Designing a minibinder against competence protein ComK

This site on ComK posed a problem of mixed chemistry: hydrophobic side chains lay among amides and charged groups, across helices, strands and loops. A binder had to cover the nonpolar surface without stranding polar groups away from water.

Target sequence: MSKLKPVNSYYLSFNSYLIEPIQHGDKLYSRVYDKSGEVVVSRKPLYIIRKSCDLMGSRYNAAREVSKNFLGPDKHKLPIIIAYDYGVPLVFFPILSPTSPSNVWVGLHSIINIQQDMDQTKITLKDDREIILQVPQSSFNNQYVRATMLQKHASNQRLIIQNAILL

Starting 80-residue binder: HSSFISEEEIEEEDLIHFRLLINALKQAIKSDDEESRELVVEIIEILRFMLDNGMFDAVLNDELRKEFDKVIEEYRKKKQ

Predicted starting complex, target first:
């Protein structure tokens, strides 16, 4: 456990399920729950989000504006489309403010169950790992529903554009 | 790096999310606060979109619509 070597870079994909912050001395690192296991990254969770957007040719701030334009100007914990993989949007959403050192980013595609765990939320990932999130389920459900709205909107909009190009 | 997602995997994920949204709807209906009322409306809109846009085959879609209608009926009774 304490002997895992952090990697300096990690890019999100549909094999990435969840990014949680971990304290490493005075620095904030990330633990990424990945299809292959767990990866420790020597970067903050938001850094991984931003660099994943950069890799796919989309700046994080632009992706954030897309989400805000669809979900409304008063939404602050915005889900983000990281990329499209063969037309399918890869969506991650925060459970708290993206700048919070306690924020966790969850891949929408990774969730197979959501349950109340006392005053917190337990989610089950698609590989059956269970994660306790330090937010009430009502708060988590709000974020989950917004991410789902964004995903469905993004999927529908790309189909409309593709049909228009073919004409 | 990217990973390919098959049409079969997308359909399975849509069904999972439909059922998660039904459960979230059942929970939101139990609460009377303003945030819950807004969430109920949003979940209903998503579920109708999924049922009306060919995301499931006809047999499955009919089954899911019946499940949805039961929850909506329970919501109507509670709001009397």

Every structure described here, and every gain, loss or tie, was computed rather than measured. Each design added binder mutations to the parent sequence, the leading design at that point, and was compared with it.

Design 1. H17→Y + E38→F + E42→S came out far behind in the prediction. H17, in helix 1, had hydrogen-bonded to the target's Y144 and L108 backbone. The longer tyrosine made neither bond, serine gave up E42's salt bridge to target R146, and the pose shifted. F38 had no lasting contact. Either polar loss could have contributed.

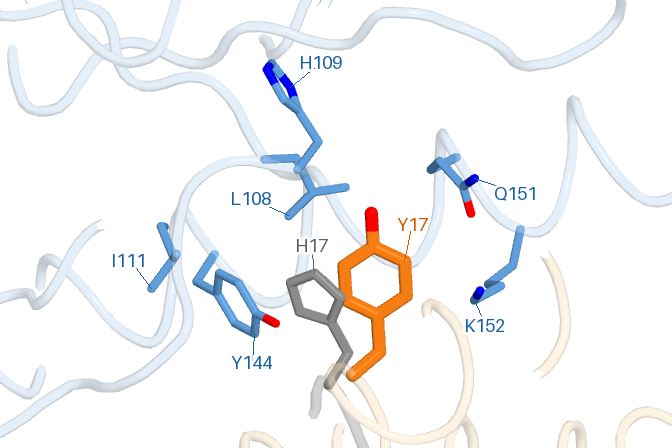
H17→Y near target L108, Y144 and K152, with the old side chain gray, the new one orange and target residues blue. Throughout, dashed lines are the polar contacts of just the one model drawn; the text follows the consensus of the predictions, so the two can differ.

Design 2. A24→L + S31→K came out ahead in the prediction and became the parent sequence. In helix 1, alanine had only grazed target N141, whereas leucine lay against both N141 and the Y144 ring. K31 merely brushed target S138. Better nonpolar coverage was the likelier cause, apparently outweighing the loss of binder Q27's hydrogen bonds to target Q137 and N141.

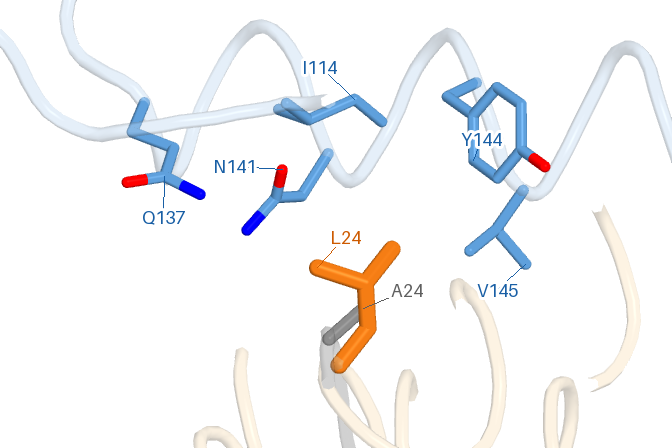
A24→L beside target N141 and Y144.

Design 3. E35→M + E45→Q left the prediction essentially unchanged and was not kept. In helix 2, position 35 stayed clear of the target, and position 45 only skimmed target M149 with either side chain. Neither charge seemed important in this parent.

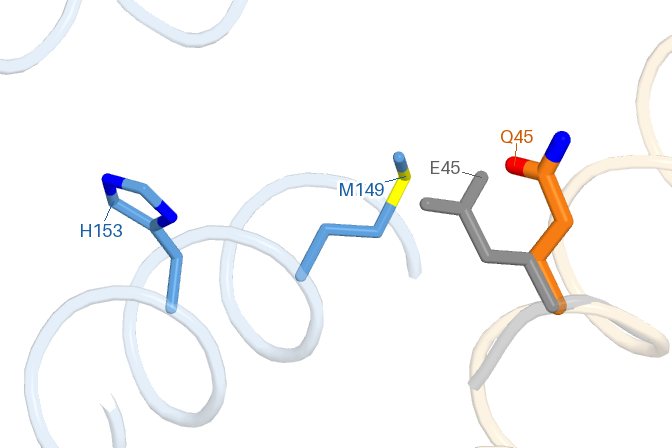
E45→Q near target M149 and H153.

Design 4. With I10→M + L21→F, the design fell far behind in the prediction. Methionine preserved the contact with target V88, while phenylalanine extended position 21's reach from target Y144 to V145 and T148. These contacts did not explain the loss, although the larger ring may have crowded the helical face.

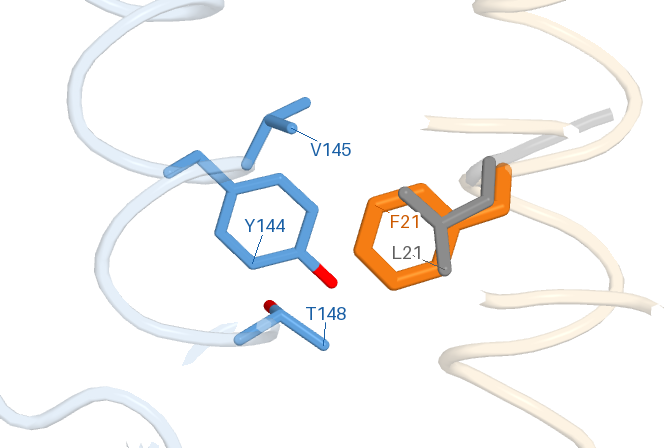
L21→F beside target Y144, V145 and T148.

Design 5. E13→Q + E35→D came out level with the parent sequence, which was retained. Glutamine exchanged E13's salt bridge to target K126 for hydrogen bonds to the backbone of target H109 and I111, apparently an even trade. D35 remained out of contact.

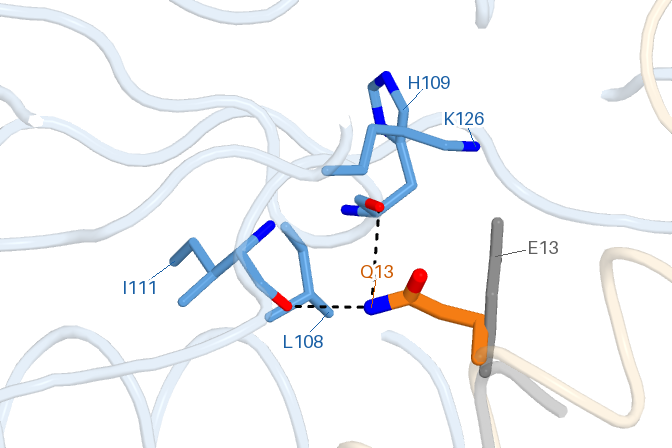
E13→Q among target H109, I111 and K126.

Design 6. L24→R + L39→R + M55→L finished far behind, and the prediction gave no reliable arrangement of the complex. The leucines had covered target N141, Y144 and V145, and M55, in a loop, had rested against target K152. Burying charged arginines on that largely nonpolar surface was a plausible penalty, though no mutation was tested alone.

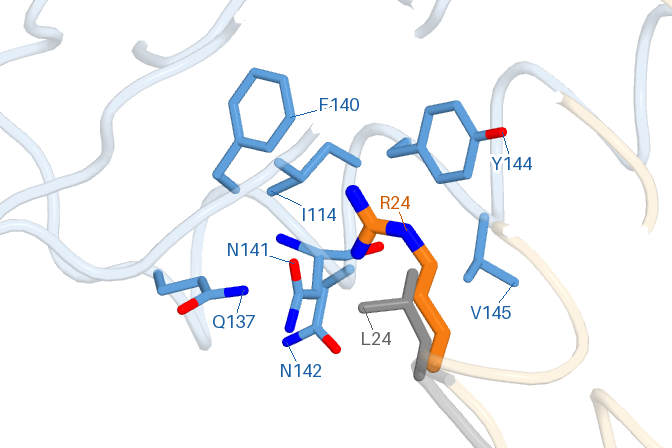
L24→R laid onto the earlier design's pose, near target N141, Y144 and V145.

Design 7. The prediction put E35→S + E42→N + I46→F far behind. S35 made no contact, and N42 lost glutamate's contact with target M149. F46 still met target T148 and M149 but also reached K152, which binder F49 no longer touched. The new ring may have displaced its neighbor in helix 2, and small gains elsewhere did not compensate.

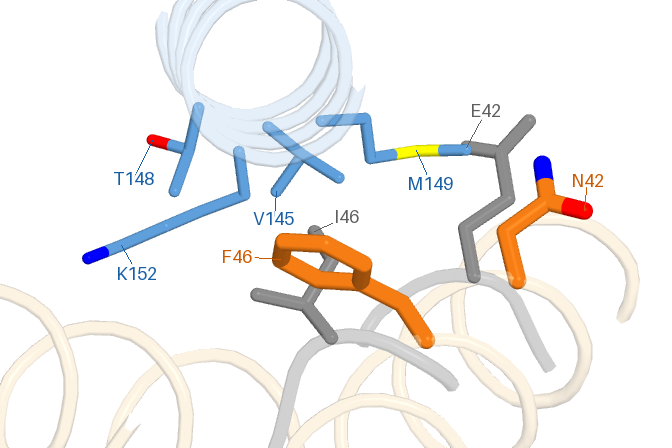
I46→F and E42→N near target T148, M149 and K152.

Design 8. H17→Y + E42→I + F49→Y came out far behind in the prediction. Y17 lost histidine's hydrogen bond to target Y144, and binder L21 also left that ring. I42 touched target V145 and M149, while Y49 hydrogen-bonded to target N156 but left K152. Tyrosine again seemed ill-suited to position 17, but E42 had also been replaced both times.

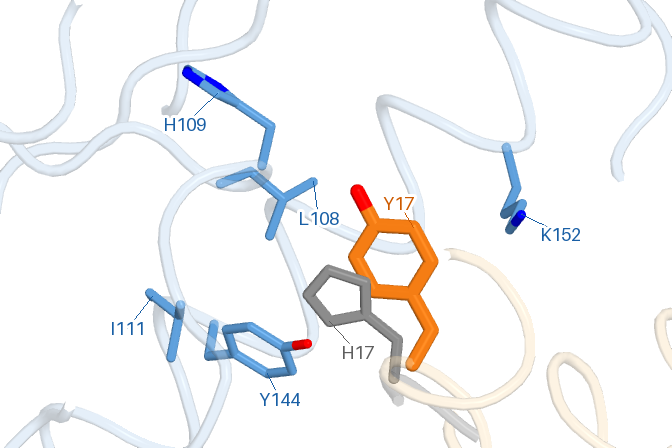
H17→Y near target L108, I111 and Y144.

Design 9. L24→F + E45→S ended behind the parent sequence in the prediction. Phenylalanine kept leucine's contacts and added target I114, but binder L20 lost its contact with target I112. Serine removed only faint contacts, so excess bulk at position 24 was the more likely cause.

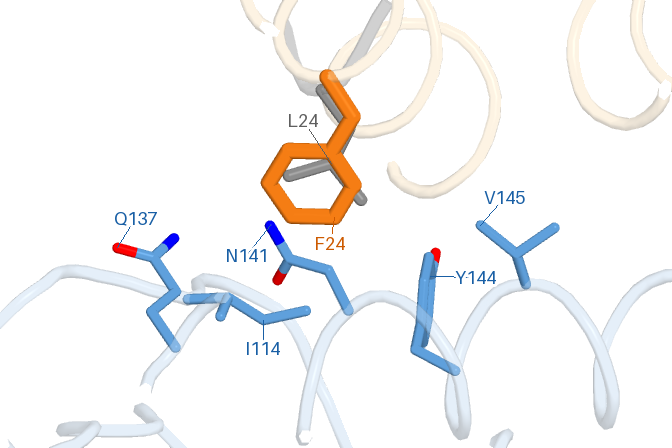
L24→F among target I114, N141 and Y144.

Design 10. D14→N + L20→I + N23→K moved ahead in the prediction and became the parent sequence. L20 had touched target I112 and N113; the branched isoleucine nestled among target I111, I112, I114 and Y144. Lysine, where asparagine had made no contact, hydrogen-bonded to target N113 and the I114 backbone. These gains along the strand apparently outweighed the loss of D14's salt bridge to target K152.

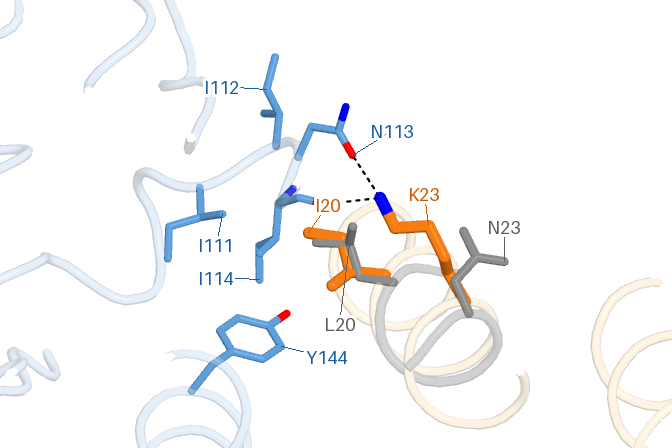
L20→I and N23→K beside target I111, I112, N113, I114 and Y144.

Design 11. K23→N + I46→V made no appreciable difference to the prediction and was set aside. Valine maintained the contacts with target T148 and M149, while restoring asparagine removed lysine's hydrogen bonds. Those bonds therefore seemed dispensable, pointing to I20 or N14 as the source of the preceding gain.

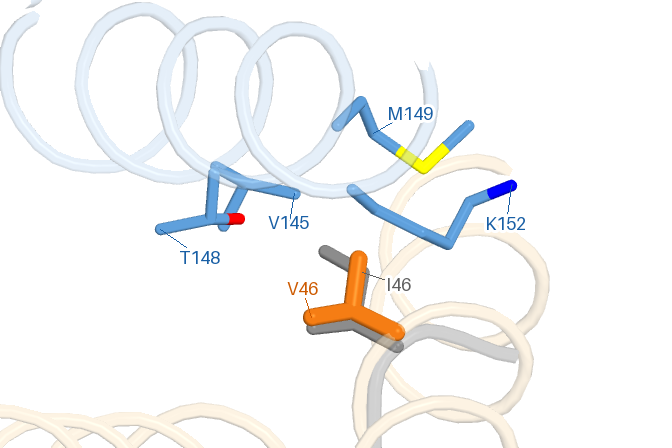
I46→V beside target T148 and M149.

Design 12. I5→Y + E13→A came out even in the prediction, so the parent sequence stood. In the N-terminal loop, tyrosine still met target F14 but lost the V88 contact and a backbone hydrogen bond to target D85. Alanine no longer reached target H109. This edge of the interface appeared forgiving.

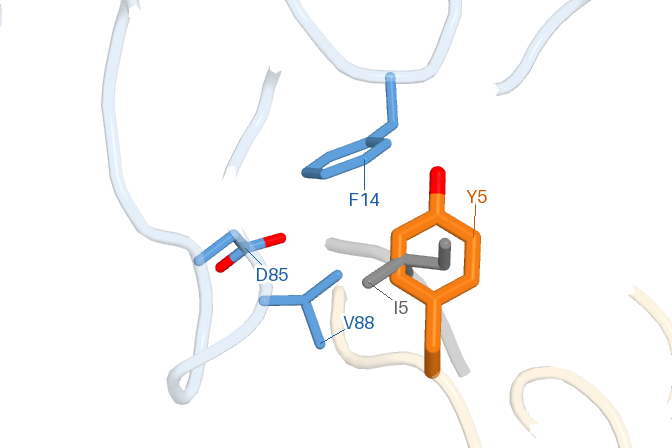
I5→Y near target F14, D85 and V88.

Design 13. L39→Y + I46→V + F49→L fell behind in the prediction. Y39 added target N141 to the V145 contact, but binder E35 lost a hydrogen bond to target N142. V46 kept isoleucine's contacts. F49 had spanned target K152, S155 and N156, whereas the smaller leucine met only H153, leaving that stretch of helix less covered.

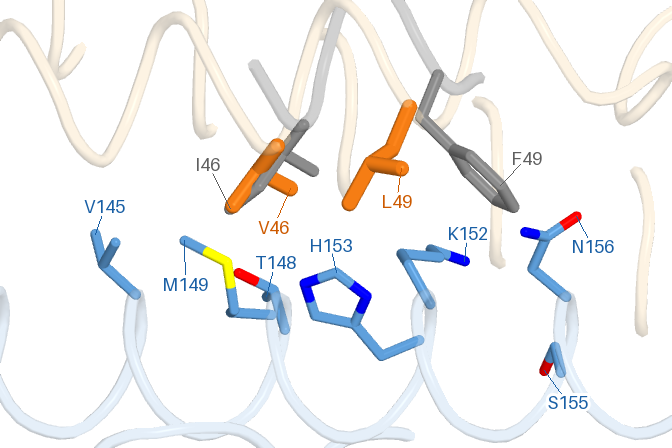
I46→V and F49→L along target T148, M149, K152, H153, S155 and N156.

Design 14. The prediction placed H17→N + I20→V + L24→I level with the parent sequence, which stayed. Asparagine preserved a hydrogen bond to target Y144 and added one to T148, fulfilling a polar role that tyrosine had not. V20 retained target I114 and Y144 but lost I111 and I112, while I24 added V145. Binder Q27 regained its hydrogen bonds, perhaps offsetting the reduced packing.

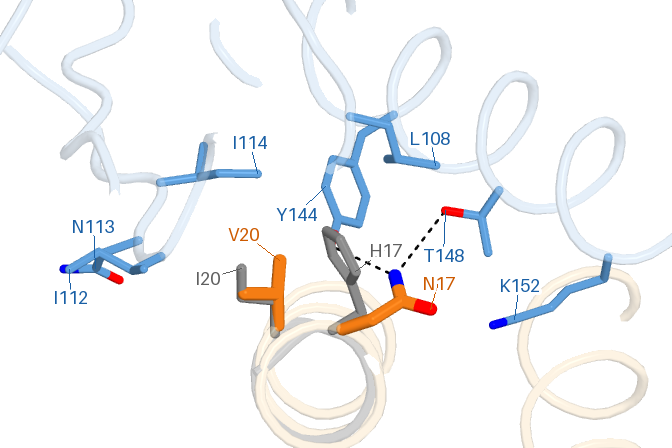
I20→V and H17→N near target L108, I114, Y144 and T148.

Design 15. L39→Y + F49→L came out behind in the prediction, showing that the setback in design 13 did not require V46. Y39 hydrogen-bonded to target N141, but L49 only grazed target H153. Losing the phenylalanine ring was the likelier cause, although these mutations were never separated.

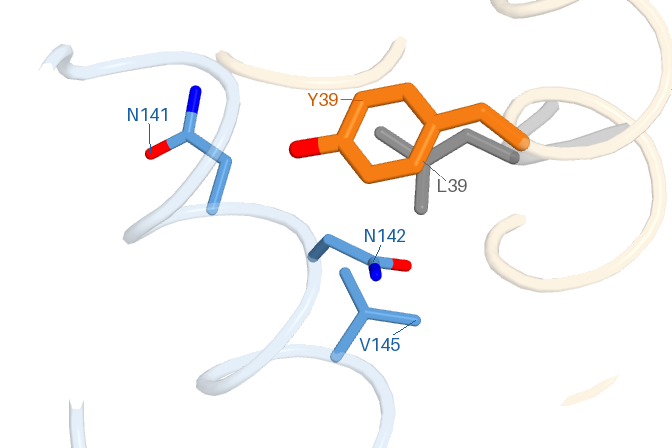
L39→Y near target N141, N142 and V145.

Design 10 was the best overall, carrying D14→N + L20→I + N23→K + A24→L + S31→K. It came out far ahead of the start in the prediction, with a confidently modelled interface.

Final sequence: HSSFISEEEIEEENLIHFRILIKLLKQAIKKDDEESRELVVEIIEILRFMLDNGMFDAVLNDELRKEFDKVIEEYRKKKQ

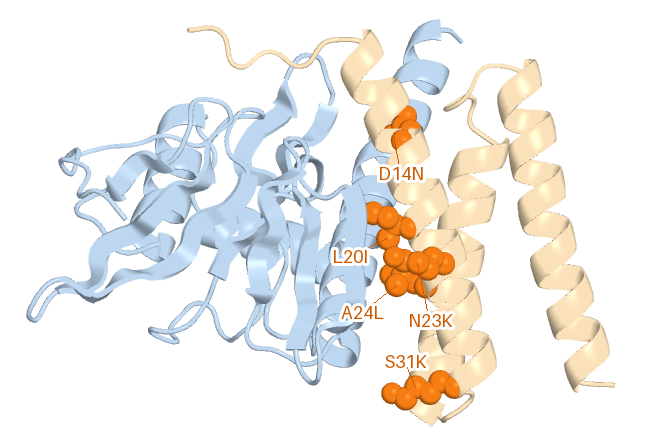
The final complex, with the target pale blue, the binder pale orange and side chains that differ from the start as orange spheres.

The predictions favored medium-sized aliphatic side chains at binder positions 20, 21 and 24, gathered around target Y144 and the neighboring isoleucines, with histidine or asparagine at 17 to hydrogen-bond to Y144. On helix 2, they favored L39 against target V145, isoleucine or valine at 46 against T148 and M149, and F49 across K152 and N156. Binder positions 5, 13, 23 and 35 appeared tolerant.

Changes to avoid, all inferred from combined mutations, were tyrosine at 17, phenylalanine at 21, 24 or 46, arginine at 24 or 39, and leucine at 49 alongside tyrosine at 39. Every design that replaced binder E42 also came out far behind. On this surface, the predictions favored side chains sized to the available space over larger ones that simply touched more of the target.